The target was a DUF6221 family protein from Streptomyces, possibly a single domain of it. Its site was a mostly helical surface where tryptophans, alanines and leucines lay among charged side chains.

Target sequence: MTDIADFLRARYTEDRARVGQWHDLECDIHEHLGGDLAGAIAAAEMLSAVPGAVCSCGGPESVLADLDAKERIVNDFAEASRCWDPDPETWYEVADGCAAALHRALRLLAVPFAAHPDYDARWRP

Starting nanobody: QVQLVESGGGLVQPRGSLRLSCAASGFTEDPYLMSWYRQAPGKEREMVSTIVLFFRPENYSDSVKGRFTISRDNAKNTVYLHMNSLKPEDTAVYYCNARTESRRPWGQGTQVTVSS

The predicted pose of the binder on its target:
Amino acid sequence: MTDIADFLRARYTEDRARVGQWHDLECDIHEHLGGDLAGAIAAAEMLSAVPGAVCSCGGPESVLADLDAKERIVNDFAEASRCWDPDPETWYEVADGCAAALHRALRLLAVPFAAHPDYDARWRP
Amino acid sequence: QVQLVESGGGLVQPRGSLRLSCAASGFTEDPYLMSWYRQAPGKEREMVSTIVLFFRPENYSDSVKGRFTISRDNAKNTVYLHMNSLKPEDTAVYYCNARTESRRPWGQGTQVTVSS
Repeated sequence: MTDIADFLRARYTEDRARVGQWHDLECDIHEHLGGDLAGAIAAAEMLSAVPGAVCSCGGPESVLADLDAKERIVNDFAEASRCWDPDPETWYEVADGCAAALHRALRLLAVPFAAHPDYDARWRP
Repeated sequence: QVQLVESGGGLVQPRGSLRLSCAASGFTEDPYLMSWYRQAPGKEREMVSTIVLFFRPENYSDSVKGRFTISRDNAKNTVYLHMNSLKPEDTAVYYCNARTESRRPWGQGTQVTVSS
């Protein structure tokens, strides 16, 4: 069984590799190409191949920022020491609540990938 | 039916080692936490170690830190308790507990006896 955190990391890696294809339909690339979707995709791929390259729409930057935030959520929860460092007399109550909340957050983040063959139906929120 | 089955208990000499297993089956909700508890005769059940199934580090009671290690089989819902440097004070029935959003089942327990 794939760990939900590992599942999400894999999905975000895949999405990050494709981020250059995401652009606003109204951006300079799309307006210049006159609505040619294939041309717009090719231009976006060329821009994503050049480090630091951007277009005026901010589309790839917005997608990258979203992916960074989601990966940080997954990694911070997966390595969060705060859930594991409560008072010895109440640590299991704090750890339980923290773990339940983290698990629910990860299950919600996994919803967009429910059709993926590695998705576990037991994750459904 | 949701089931937790402990195994691996037995009689061991002081300073010996054992590995307990807790096999989970029948879960329709993903468990997020599994724990080992123990209960010595005449005493209340106490937490020994806990693992959140997707997070690190694990947690341990002070009485077992450095001697016991909890781990998970990545294949599925099986959790181990690796017990080293066993002492007569570790003699108890060891129970596995799991938690899902709606259920908190217990296993039937496995006896660990450390001869004095």

Every structure here was a computed model, and every binding outcome a prediction drawn from such models, not a measurement. Residues are numbered sequentially along each chain, without an antibody scheme, and all mutations were in the binder.

The first step changed Tyr32 to Thr and Leu33 to Lys in CDR1. Tyr32 had hydrogen-bonded to target Asp96 and lain against Ala99, Ala100 and His103, while Leu33 touched the same aspartate. The pair was predicted to weaken binding greatly. No reliable complex emerged, perhaps because threonine cannot span the helix as tyrosine does.

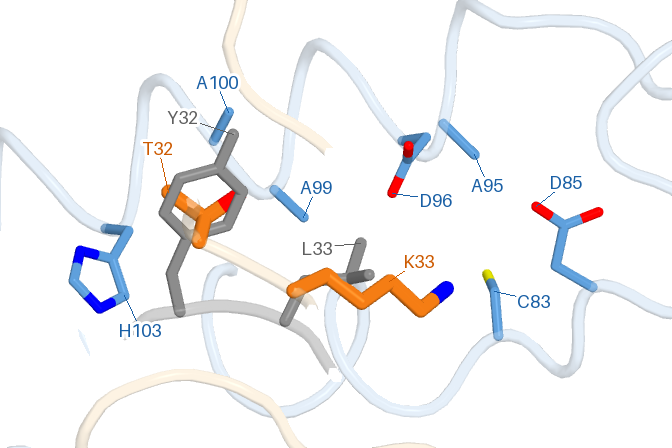
Tyr32 to Thr and Leu33 to Lys near target Asp96 and His103, with old side chains gray, new ones orange and target residues blue. Each close-up shows one of several predicted models, with close polar atoms joined by dashes; the text follows the consensus of the predictions, so the two can differ.

Next came Asp30 to Gln in CDR1 and Ile51 to Val in CDR2. Asp30 had formed a salt bridge and a backbone hydrogen bond with target Arg122, plus hydrogen bonds to His103 and Trp123; Ile51 had no lasting contact. Predicted binding fell sharply. The binder's placement was uncertain, but losing the charge that paired with the arginine was a plausible cause.

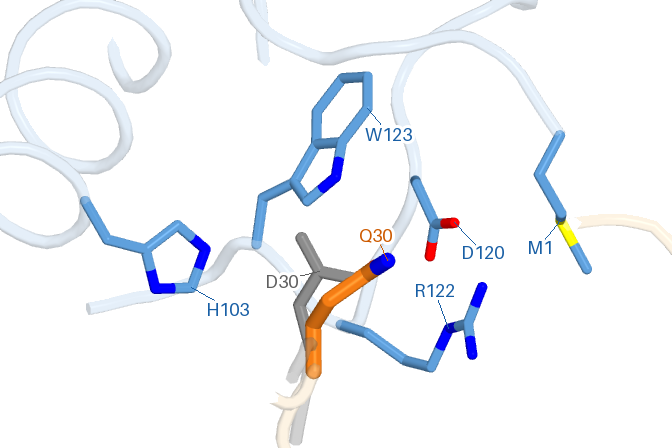
Asp30 to Gln beside target His103, Arg122 and Trp123.

Phe27 to Leu altered a CDR1 residue that grazed target Arg122, and Arg56 to Asp a CDR2 residue whose backbone hydrogen-bonded to target Ala78. Binding was predicted to stay about the same, and the pair was not kept. Leu27 still grazed the arginine, Asp56 had no stable partner, and binder Phe54 left target Ile4, suggesting that the lost contacts mattered little.

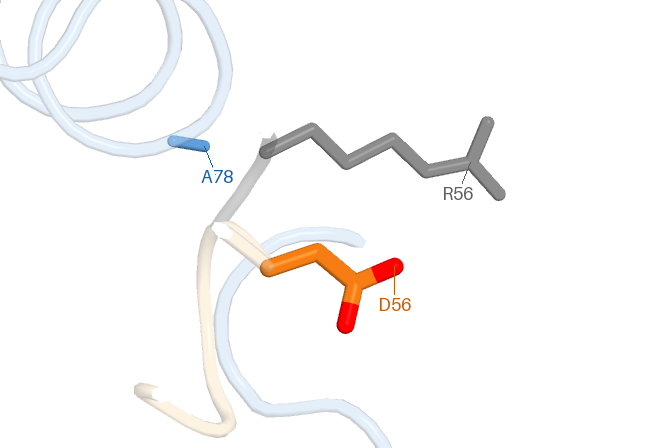
Arg56 to Asp near target Ala78.

Thr50 to Ala shortened a CDR2 side chain resting on target Trp84 and Trp91, while binder Arg104 to Ala removed a CDR3 salt bridge to target Asp96. This step was predicted to weaken binding. Alanine may have covered the tryptophans less well, though there was no dependable model to confirm it.

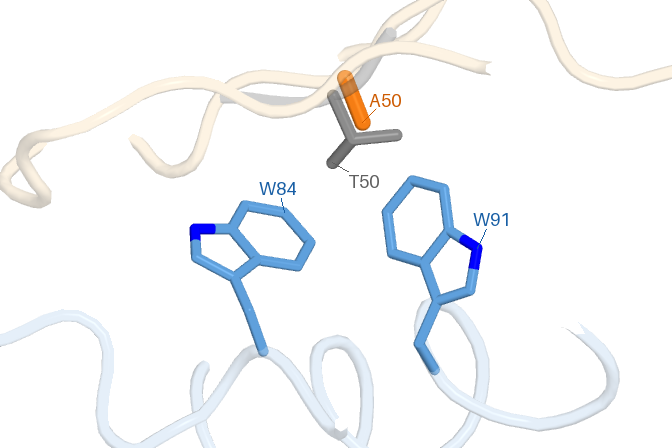
Thr50 to Ala beside target Trp84 and Trp91.

Tyr32 to Met was paired with Phe54 to Leu in CDR2. Both rings had touched target His103, and Phe54 also reached target Ile4. Much weaker binding was predicted. No trustworthy arrangement was found; flat rings may suit this surface better than aliphatic chains.

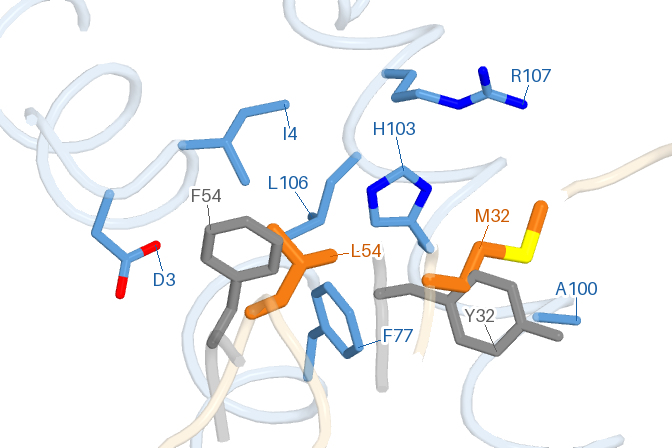
Tyr32 to Met and Phe54 to Leu around target Ile4, Ala100 and His103.

Arg56 to Gly and Pro57 to Ile changed CDR2 neighbors that had contacted target Ala78 and Trp84, respectively. Together they were predicted to strengthen binding greatly, and this became the best design so far. Gly56 made no lasting contact, Ile57 lay on the tryptophan, and binder Phe55 gained target Val74. Adding flexible glycine and removing rigid proline probably let the loop settle its nonpolar side chains, though neither mutation was tested alone.

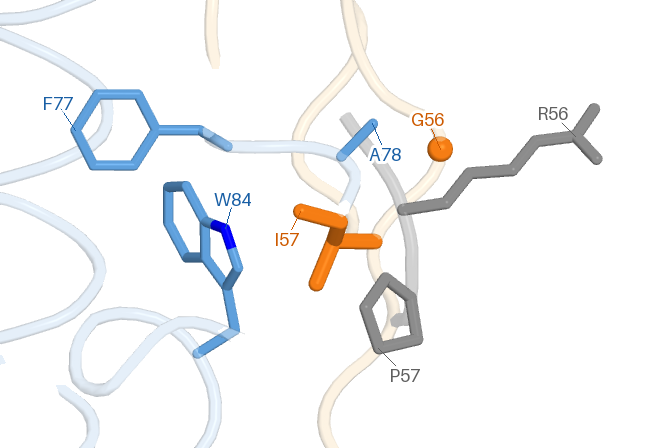
Arg56 to Gly and Pro57 to Ile near target Phe77, Ala78 and Trp84.

On that background, Tyr32 to Met removed the hydroxyl bonded to target Asp96, and Ile57 to Glu replaced the residue on target Trp84. Predicted binding dropped steeply. The complex was poorly defined, so the lost tyrosine and a charge placed against tryptophan both remained possible causes.

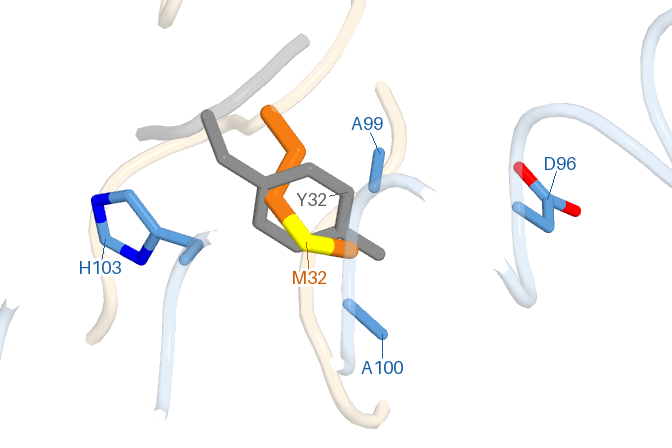
Tyr32 to Met facing target Asp96, Ala99, Ala100 and His103.

Thr28 to Ala and Tyr32 to Asp followed in CDR1. Thr28 had only brushed target Arg122, whereas the tyrosine stretched from target Asp96 to His103. The prediction was a large loss of binding. No convincing complex formed; the new aspartate may have repelled target Asp96.

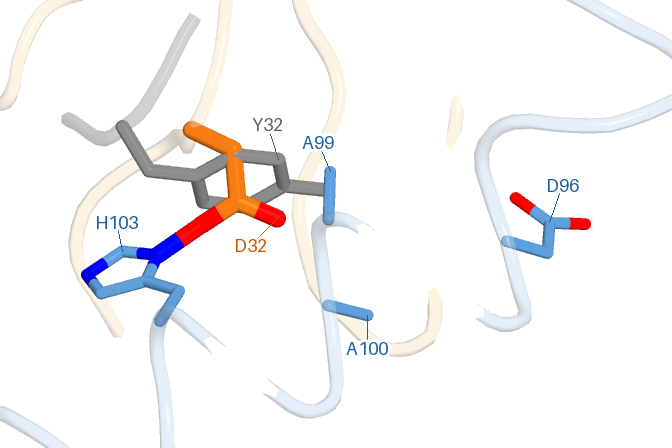
Tyr32 to Asp near target Asp96 and His103.

Phe27 to Gln, at the glancing contact with target Arg122, accompanied Tyr32 to Arg, opposite target Asp96. These were predicted to weaken binding severely. Gln27 had no regular contact, while Arg32 formed a salt bridge with target Asp96 and still touched Ala99 and Ala100. However, the binder shifted, and despite new contacts elsewhere, its positions 30 and 32 both lost target His103. A complementary charge apparently could not replace the ring's fit.

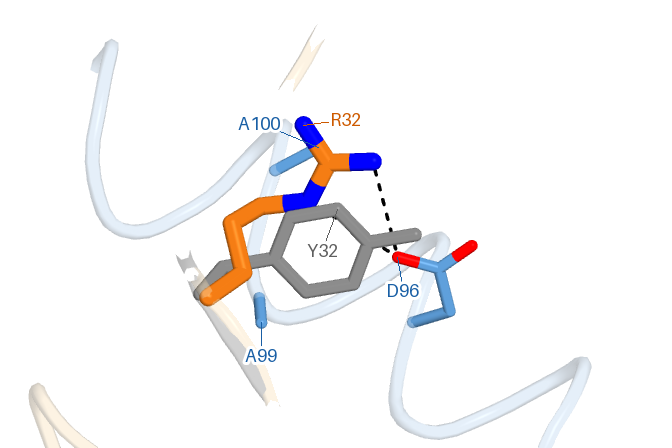
Tyr32 to Arg by target Asp96, Ala99 and Ala100, with the old binder overlaid on the new pose.

Another step combined Tyr32 to Ser with Phe55 to Lys. The tyrosine had lain along the helix bearing target Asp96, and Phe55, in CDR2, against target Val74, Phe77, Ala78 and Leu102. Binding was expected to be far weaker. The binder could not be placed reliably, plausibly because serine was too short and lysine put a charge in an oily patch.

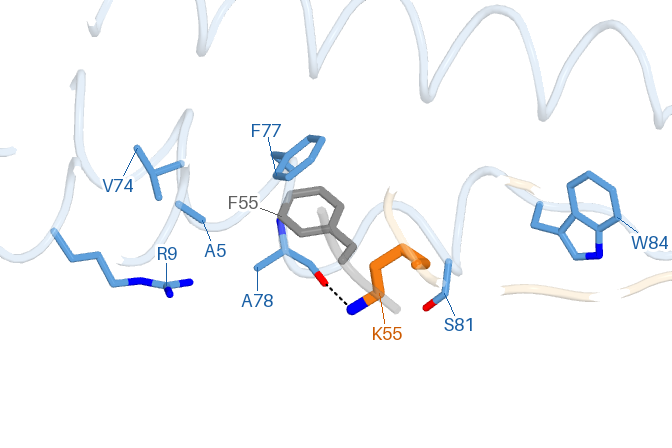
Phe55 to Lys near target Val74, Phe77 and Ala78.

Phe54 to Trp came with Phe55 to Thr. Phe54 by then touched target Ala99, Leu102, His103 and Leu106, beside the oily patch holding Phe55. A large weakening was predicted. Trp54 traded target Ala99 for Phe77 and binder Thr50 gained target Tyr92, but Thr55 retained only target Ala78. Threonine was probably too small and polar, although tryptophan's bulk may have contributed.

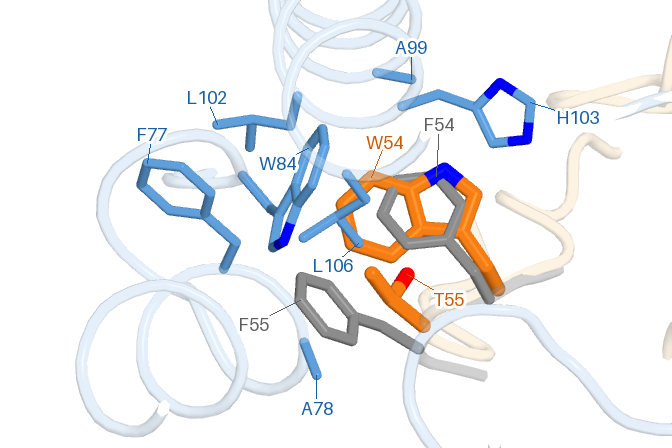
Phe54 to Trp and Phe55 to Thr among target Phe77, Ala78, Leu102 and His103.

Tyr32 to Leu and Phe55 to Ser replaced the rings lying on target Ala100 and Ala78, respectively. Modelled binding weakened greatly. Without a credible complex the cause was unclear, but leucine lacks tyrosine's hydroxyl and serine offers little nonpolar surface.

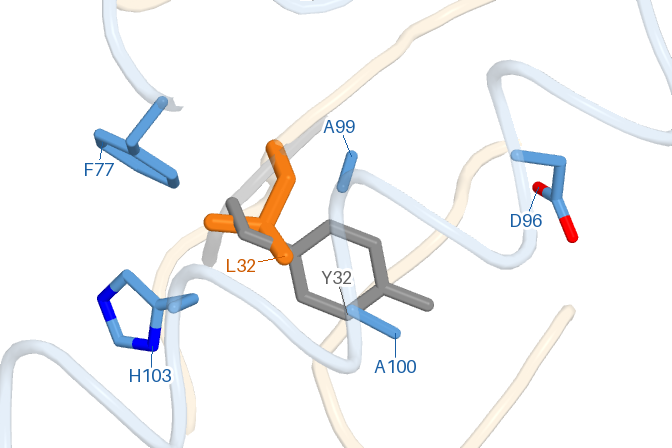
Tyr32 to Leu opposite target Asp96, Ala100 and His103.

Leu33 to Met and binder Arg104 to Ser changed two residues touching target Asp96, the arginine by then only faintly. This was predicted to strengthen binding and became the best design so far. Met33 reached target Tyr92 as well as Asp96, while Ser104 had no lasting partner. Binder Tyr32 also settled against the aspartate as binder Arg99 eased off it. Methionine's longer reach may have helped, though the serine's share was unknown.

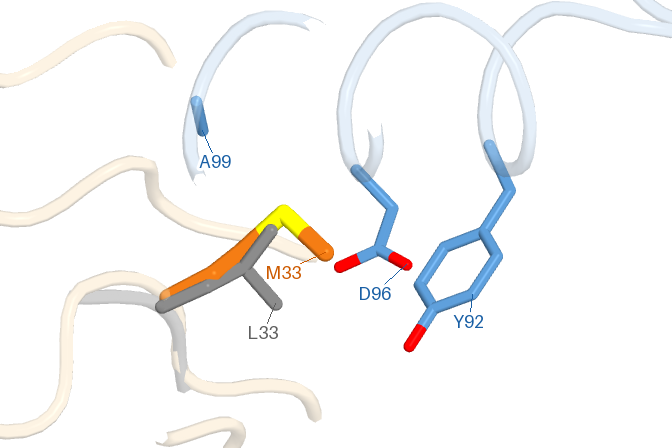
Leu33 to Met beside target Tyr92 and Asp96.

Thr50 to Ile and Phe54 to Tyr were then tried. Thr50 had touched target Trp91, and Phe54 target Ala99, Leu102, His103 and Leu106. Weaker binding was predicted. Ile50 added target Tyr92, but Tyr54 moved toward target Asp3 and Ile4 and hydrogen-bonded to His103, which lost its bond to binder Asp30. The hydroxyl likely drew the ring out of its nonpolar seat.

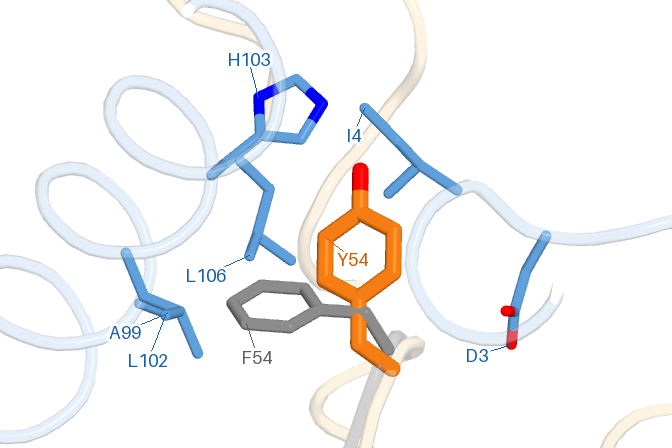
Phe54 to Tyr among target Asp3, Ile4, Leu102 and His103.

Phe55 to Leu was combined with Glu101 to Asp in CDR3. Phe55 then lay against target Ala78, Trp84 and Leu102, and Glu101 formed salt bridges with target Arg104 and Arg107. The pair was predicted to strengthen binding and was carried forward. Both smaller residues kept the same partners, so the contacts did not explain the gain.

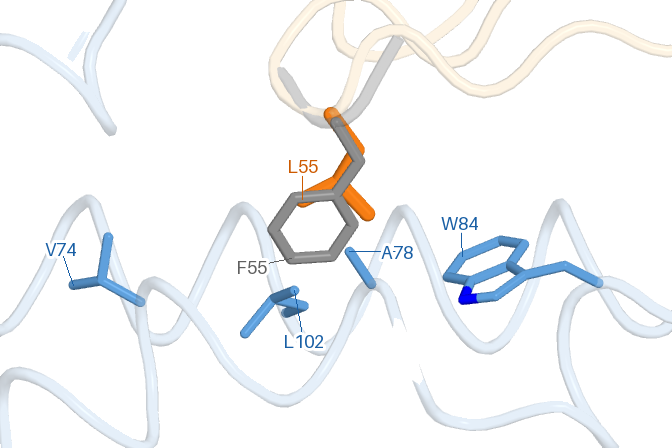
Phe55 to Leu near target Ala78, Trp84 and Leu102.

Tyr32 to Val and Phe54 to Tyr altered two rings that both touched target His103. Predicted binding declined drastically. No secure placement was obtained; valine's short reach and the added hydroxyl could each have been responsible.

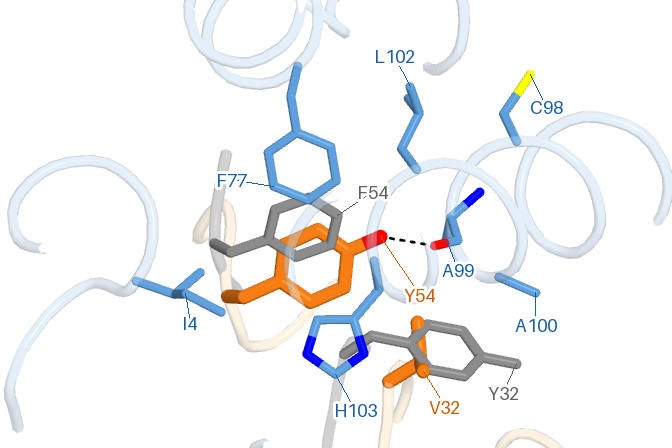
Tyr32 to Val and Phe54 to Tyr around target Ala99, Leu102 and His103.

The best design overall carried Leu33 to Met, Phe55 to Leu, Arg56 to Gly, Pro57 to Ile, Glu101 to Asp and Arg104 to Ser. Its interface was modelled with confidence, and it was predicted to bind far more strongly than the starting nanobody.

Final sequence: QVQLVESGGGLVQPRGSLRLSCAASGFTEDPYMMSWYRQAPGKEREMVSTIVLFLGIENYSDSVKGRFTISRDNAKNTVYLHMNSLKPEDTAVYYCNARTDSRSPWGQGTQVTVSS

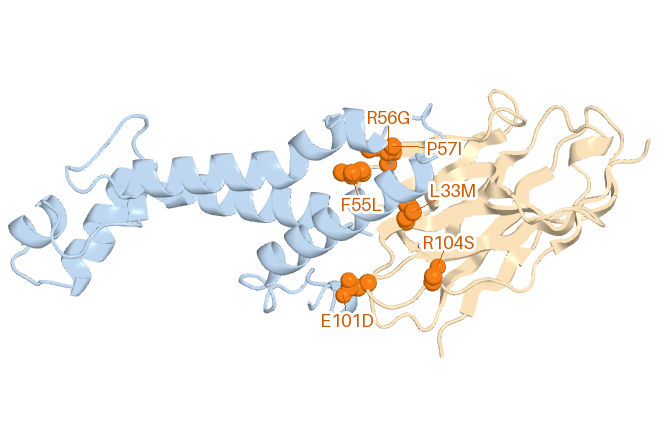
The final complex, with the target pale blue, the binder pale orange and mutated side chains as orange spheres.

For this target, the predictions favored a nonpolar center with polar anchors. In CDR1, that meant Asp30 against target His103, Arg122 and Trp123, Tyr32 along the helix from target Asp96 to His103, and Met33 reaching target Tyr92. In CDR2, they favored Phe54, Leu55 and Ile57 over the patch around target Ala78, Trp84 and Leu102, with glycine at 56, while binder Thr50, Val52 and Asn59 helped cover target Trp84 and Trp91. CDR3 supplied matching charges: Arg99 for target Asp96, and Asp101 for target Arg104 and Arg107.

The predictions disfavored losing the binder's charge at 30, adding a hydroxyl at 54, or placing polar or charged residues at 55 and 57. Because mutations always came in pairs, these preferences remained inferences. The best supported was to keep binder Tyr32, since every design lacking it was predicted to bind much more weakly.